Student: The target is an acyl carrier protein from Cyanophyceae: MTIQQVSTISLPDNATTDAGKQPLTNAEVQAWLISYLSELLEIDQSEIDVNVPFERYGLDSSAAIGLTGDLENLLGYELEPTILYDYPTIEVLSEQLVAA

The starting design is a 67-residue minibinder: SSSRRDKEEIRRELREKWKEWRKKRKEFRRLIDSGEAGGEELIEALIDLEILIAELASLMDLLMEAD

This is the structural model for those sequences.
């Protein structure tokens, strides 16, 4: 029987308070943004500079809105719709997103 | 003339449409995951999302007024 490791010890269920969701690091956020832009713009990841504004890559407002929505899903919390204009490079955006 | 109040009104409208779009995306995902939606229902949901994104983009462009 074993195994009921289970229960054993069960640690309580209220422990699933979401404390298990792991916060993303700056590097993980930047990698996600680089990959996202690479796929959206159809350019190599090596062509993406984290200090170049999103506008210079030709990201229009519809794409920015879509990226922001996908970024909310990645992070697990809500963002302002203007966040890519308020923090217009991968570098400053990722710093803002993980500075909490 | 500005300006700041006009921008505040646009930001408010943008935020309201943003919340609506987020809800519609979530509803669309549920329709797909449920497997119960027919093709016409999915197409209508996609059209609703596209309309909302066009409205959001227009509000965003107005707010940012690119140089």
């Amino acid at each position: 029987m074993t195994i009921q490791q289970v229960s054993t010890i069960s640690l309580p269920d209220n422990a699933t308070t979401d404390a298990g969701k792991q916060p993303l690091t700056n590097a993980e956020v930047q990698a996600w943004l680089i990959s996202y832009l690479s796929e959206l713009l159809e350019i190599d990841q090596s062509e993406i500079d984290v200090n170049v504004p999103f506008e210079r890559y030709g990201l229009d407002s519809s794409a920015a809105i879509g990226l922001t929505g996908d970024l909310e899903n990645l992070l697990g919390y809500e963002l302002e719709p203007t966040i890519l204009y308020d923090y217009p490079t991968i570098e400053v955006l990722s710093e803002q997103l993980v500075a909490a | 003339s500005s300006s700041r109040r006009d921008k505040e009104e646009i930001r408010r409208e943008l935020r309201e449409k943003w919340k609506e779009w987020r809800k519609k995306r979530k509803e669309f995902r549920r329709l797909i995951d449920s497997g119960e939606a027919g093709g016409e229902e999915l197409i209508e949901a996609l059209i609703d999302l596209e309309i909302l994104i066009a409205e959001l983009a227009s509000l965003m462009d107005l707010l940012m007024e690119a140089d």

How does it sit?

Tutor: All structures and binding effects here are computational predictions, with no experimental measurements behind them. The binder lays two helices against the target. On the first, W18 and W21 cover target I65 and its neighbours, while R15, R22 and R25 pair with acidic target side chains. On the second, L56, A57, M60 and M64 span target I65, S61, S62 and Y85. Each step is compared with the parent, the best design so far.

Student: Is the effect of R15M/I53L/A57N on affinity positive, negative, or null?

Tutor: Negative, by prediction. Binder M15 rests on target P81 but gives up the arginine's salt bridge to E80. L53 sits closer to target S62 and I65, and N57 hydrogen-bonds to S62. The lost charge pair may outweigh these gains, though the replacements cannot be judged separately.

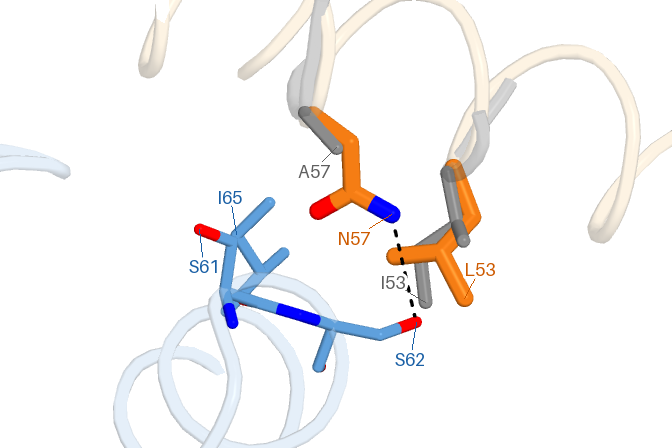
A57N and I53L near target S61, S62 and I65, with old side chains in gray (laid onto the new pose), new ones in orange and target residues in blue. Dashes in these pictures mark polar contacts in a single prediction; the description keeps to bonds found in a majority of the models.

Student: Does W18F make a stronger binder than the parent, or a weaker one?

Tutor: A stronger one is predicted, so it becomes the parent. Phenylalanine keeps the tryptophan's packing against target I65, T68, E72 and P81, while losing its hydrogen bonds to E72 and the L79 backbone. Binder W21 now reaches target G66, and binder I53 meets I65. The smaller ring perhaps lets the helices settle better.

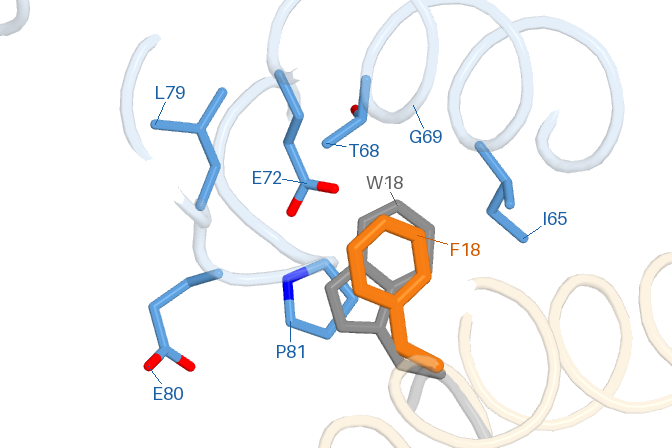
W18F among target I65, T68, E72, L79 and P81.

Student: Summarise the binding consequence of F18I/A57S/L63I.

Tutor: Greatly reduced binding is predicted. Binder I18 holds only target P81, letting go of I65, T68 and E72. S57 trades packing for a hydrogen bond to the target's S62 backbone, and position 63 still just grazes target T82. A likely cause is that isoleucine cannot fill the ring's space.

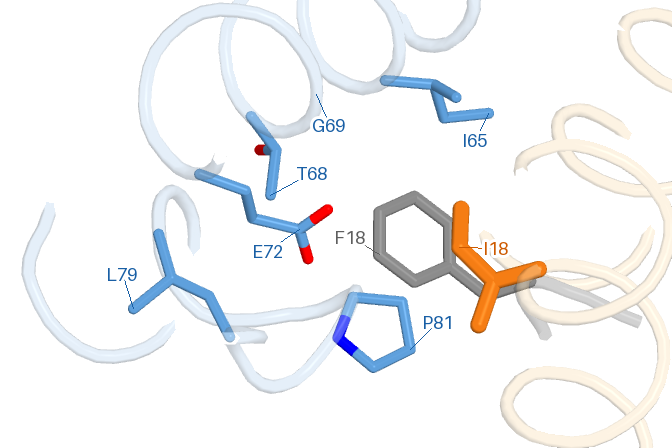
F18I with target I65, T68, E72 and P81.

Student: Is R15V/A57M/M64L positive, negative, or null for affinity?

Tutor: Negative, in the model. Binder M57 and L64 keep their predecessors' partners, but V15 touches target P81 instead of pairing with E80. That again suggests the charge is useful, although methionine could also crowd position 57.

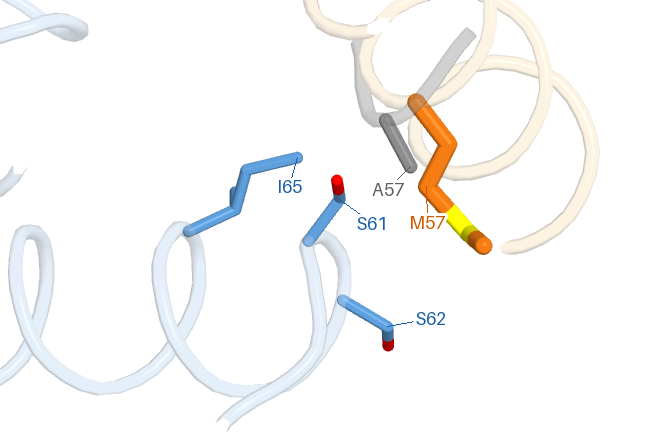
A57M beside target S61, S62 and I65.

Student: Stronger or weaker with M60I/L63D/M64Q?

Tutor: Neither; predicted binding is about equivalent, and the parent stays. Binder I60 shifts from target S61 and T82 to I65 and Y85, Q64 still lies against Y85, and D63 remains marginal. This end of the second helix seems to tolerate some polarity.

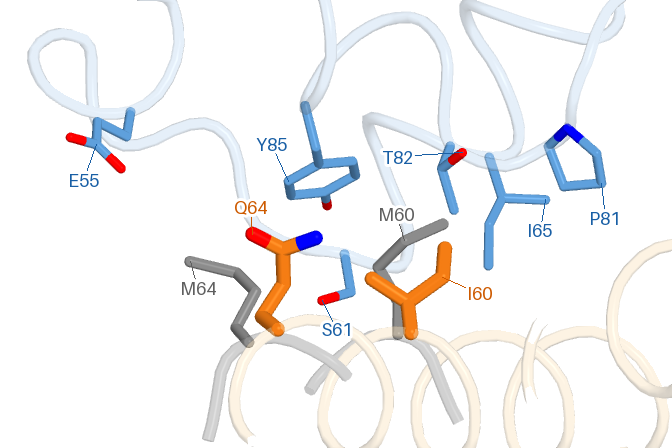
M60I and M64Q near target S61, I65, T82 and Y85.

Student: What does R11A do to binding?

Tutor: It leaves computed binding essentially unaltered, and is not kept. The parent's R11 hydrogen-bonds to target T82 and forms a salt bridge with D86, whereas alanine makes no lasting contact. Exposed polar pairs can add little, because water serves those groups nearly as well.

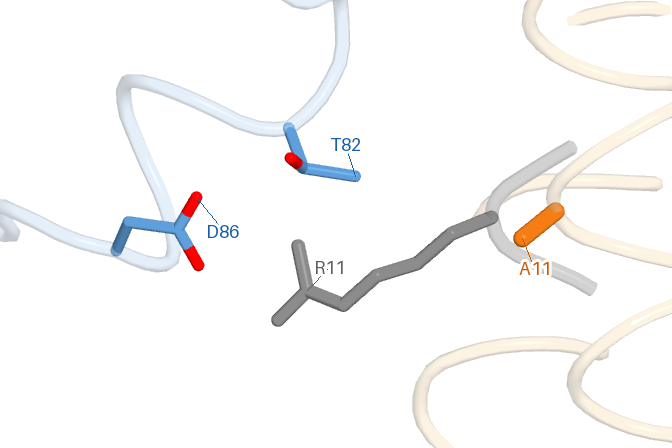
R11A opposite target T82 and D86.

Student: And is the effect of R25H positive, negative, or null?

Tutor: The prediction is negative. Binder R25 lies across target G69 and pairs with D70. Histidine, shorter and mostly uncharged, holds neither, and binder W21 also loses target I65 and G66. This replacement comes alone, so it argues directly for arginine's reach and charge here.

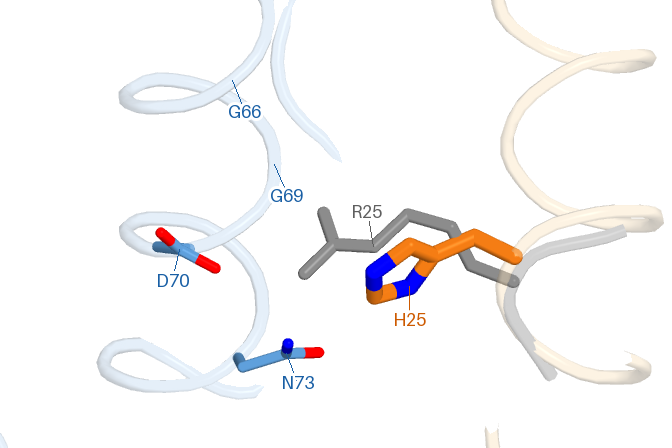
R25H facing target G66, G69, D70 and N73.

Student: Is R11E/F18Y/A57H stronger or weaker than the parent?

Tutor: Much weaker, as modelled. Binder E11 loses target T82 and D86, and brings negative charge toward an acidic surface. Y18 gains a hydrogen bond to target E72 but leaves T68, while H57 puts a ring where alanine fitted against target S61 and S62. Alanine was tolerated at 11, so the missing salt bridge alone is an unlikely explanation.

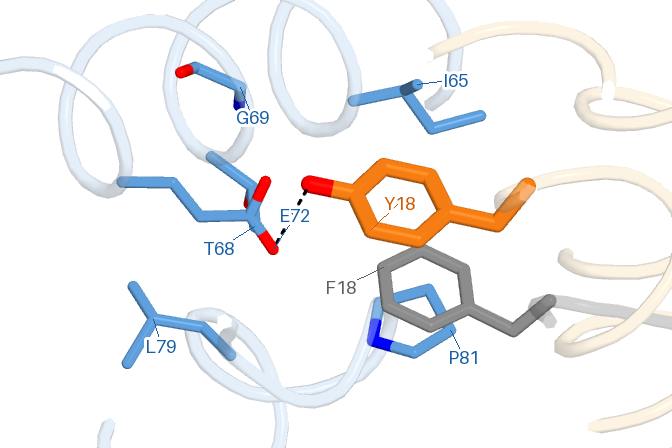
F18Y with target I65, T68, E72 and P81.

Student: How would you summarise R25Y/L56I?

Tutor: Sharply reduced predicted binding. Binder Y25, like histidine, fails to hold target G69 or D70. I56 still touches target I65, but nearby binder A57 and M60 lose S62 and S61 respectively. Branching close to the backbone may disturb the second helix's fit, compounding the lost arginine.

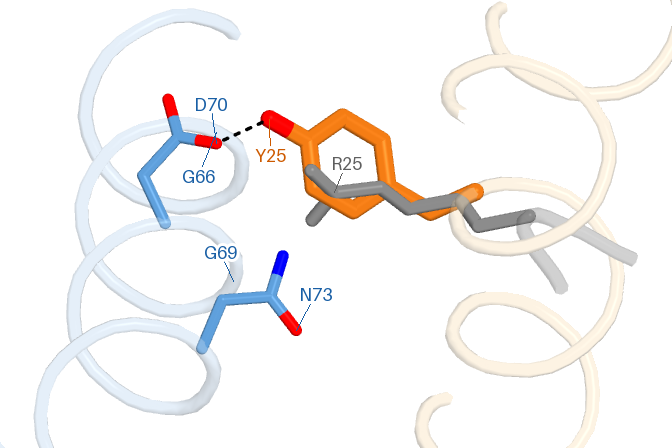
R25Y facing target G66, G69, D70 and N73.

Student: Positive, negative, or null for R15H/D61R?

Tutor: Computed to be negative. Binder H15 only brushes target E80 and P81, with no salt bridge, and binder R61 loses the aspartate's hydrogen bond to target S61. Either loss could matter. Adding an arginine seems no help when it finds no partner.

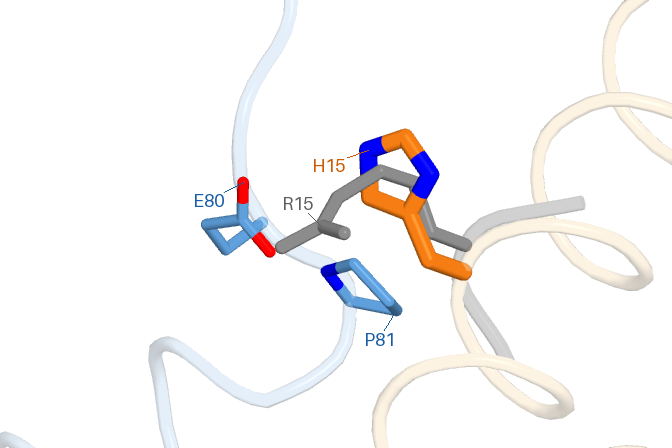
R15H beside target E80 and P81.

Student: Which describes L56V/A57Q/M60A, stronger or weaker?

Tutor: Far weaker, the predictions say. Binder V56 keeps target I65, but Q57 loses S62, and A60 cannot reach S61 or T82 as methionine did. Shrinking two hydrophobic side chains while enlarging the alanine probably spoils the match between the surfaces.

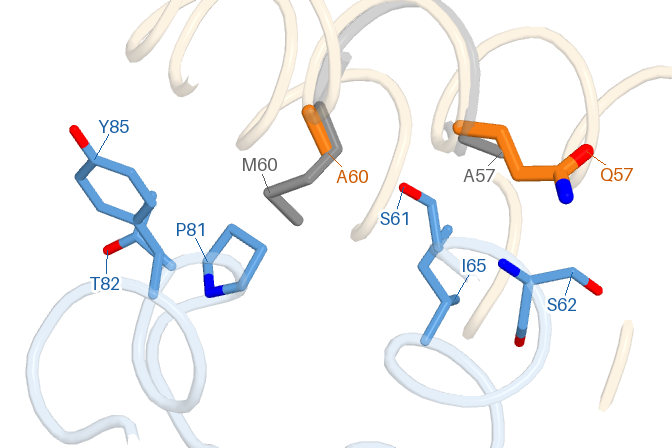
A57Q and M60A near target S61, S62, T82 and Y85.

Student: What is the consequence of R11H/L56F?

Tutor: Binding is expected to fall steeply. Binder H11 leans on target T82 without arginine's polar bonds. F56 reaches target P81 as well as I65, yet binder I53 loses I65 and A57 loses target S61. Since position 11 accepted alanine, I suspect the bulky phenylalanine wedges the helix away.

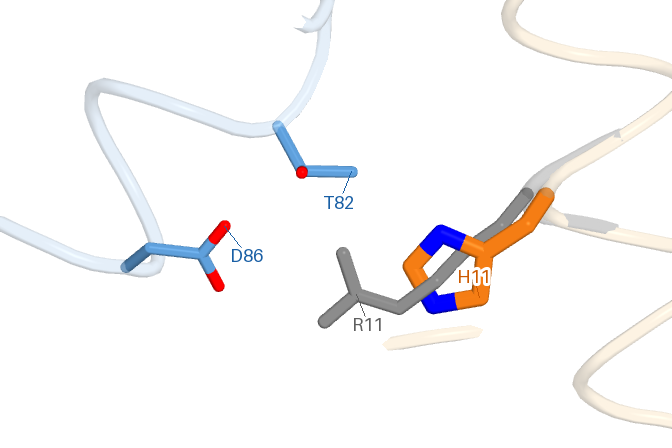
R11H opposite target T82 and D86.

Student: Is the effect of F18Y/R25I/A57M positive, negative, or null?

Tutor: Negative again, by prediction. Binder Y18 keeps the ring's packing and adds hydrogen bonds to target E72 and the G69 backbone, and M57 retains target S61 and S62. However, I25 loses target G69 and D70, and binder W21 slips off G66 and G69. Removing R25 is a plausible cause, leaving tyrosine's own effect unknown.

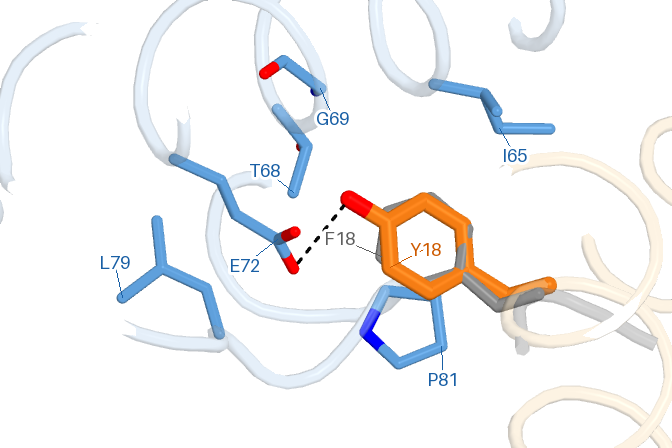
F18Y among target I65, T68, G69, E72 and P81.

Student: Does R4A/W21Y/M60L bind more strongly or more weakly?

Tutor: More strongly, in the model, and all three replacements enter the parent. Binder position 4 has no stable target contact either way. Y21 keeps only target I65, and L60 only S61, but binder R22 and R25 engage more closely, R22 with target E72 and the L79 backbone, R25 with D70. Trimming bulk may help those arginines settle, though no single replacement can be credited.

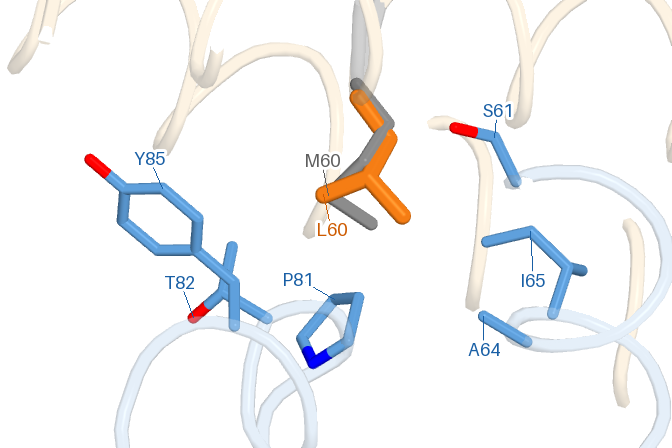
M60L near target S61, I65, T82 and Y85.

Student: Summarise R29T/L56M/L63N.

Tutor: Reduced binding is predicted. In this parent, binder L63 rests on target T82 and Y85, and asparagine largely abandons them. T29 loses a faint touch on target N73, while M56 keeps I65. The lost leucine packing may matter, but aspartate at 63 was tolerated in an earlier combination, so the cause is uncertain.

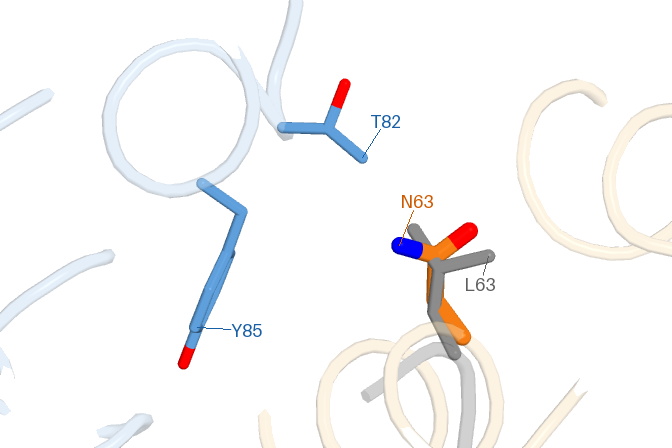
L63N beside target T82 and Y85.

Student: Is L14M/A66L positive, negative, or null?

Tutor: Positive, as computed, and it becomes the parent. Binder L14 touched target P81, and the longer, flexible methionine extends to T82 too. Binder L60 also picks up target Y85. Binder position 66 stays clear of the target, so contacts cannot explain any part it plays, though the two replacements are not separated.

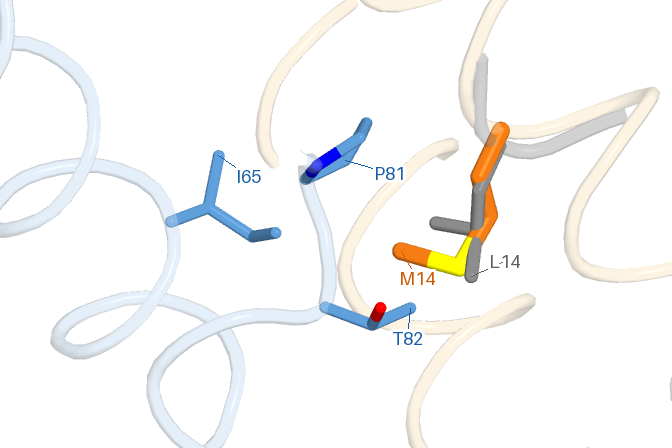
L14M near target I65, P81 and T82.

Student: Stronger or weaker with R22E/A57D/M64R?

Tutor: Weaker, by prediction. Binder R22 formed salt bridges with target E72 and E78 and a hydrogen bond to the L79 backbone. Glutamate forfeits these and puts like charge beside E72, so repulsion probably contributes. Binder D57 hydrogen-bonds to target S61 but leaves S62, and R64 stays on Y85.

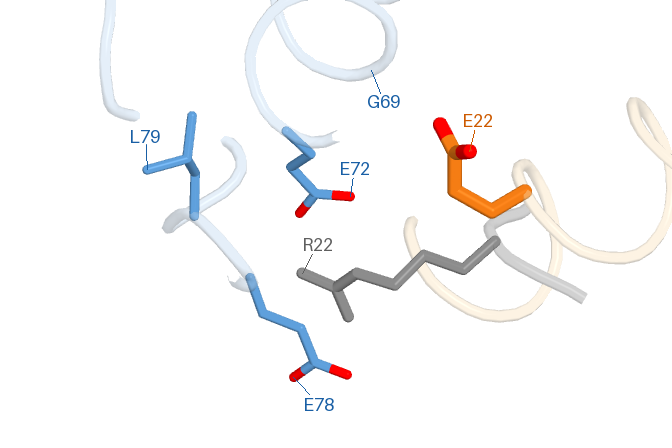
R22E facing target E72, E78 and L79.

Student: Which design is best overall?

Tutor: The one carrying R4A/L14M/W18F/W21Y/M60L/A66L, predicted to bind far better than the start, with a confidently modelled interface: SSSARDKEEIRREMREKFKEYRKKRKEFRRLIDSGEAGGEELIEALIDLEILIAELASLLDLLMELD

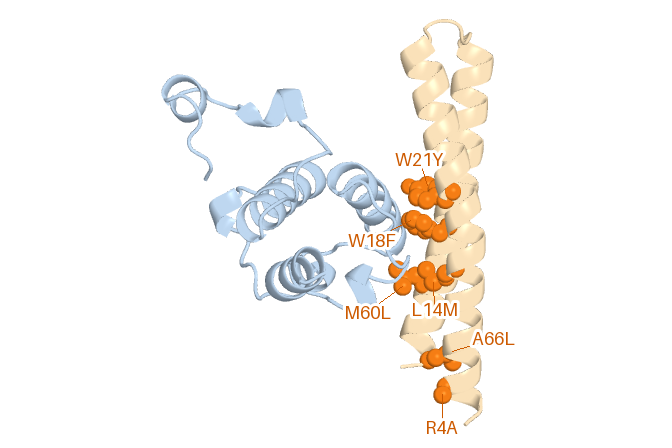
The final complex, with the target pale blue, the binder pale orange and side chains that differ from the start as orange spheres.

Student: So what does this target want from a binder?

Tutor: The predictions favor moderately sized hydrophobic side chains bordered by arginines. At binder position 18 they prefer phenylalanine to tryptophan, lying against target T68 and P81. The best design also has binder M14 on target P81 and T82, Y21 on I65, and L60 on S61 and Y85, although those arrived alongside other replacements.

They favor keeping binder R25 for target D70 and, on less direct evidence, R15 for E80 and R22 for E72 and E78. Binder R11 appears dispensable. On the second helix, they favor L56 against target I65 and a small A57 against S61 and S62. Every variant altering either fared worse, though always with other changes present. Binder positions 63 and 64, near target Y85, look more forgiving.

They suggest avoiding negative charge opposite the acidic patches, bulk at 57, and large losses of side-chain volume at 18 or 60. Extra hydrogen bonds do not guarantee better predicted binding, and the fit of the surrounding residues seems to count for more.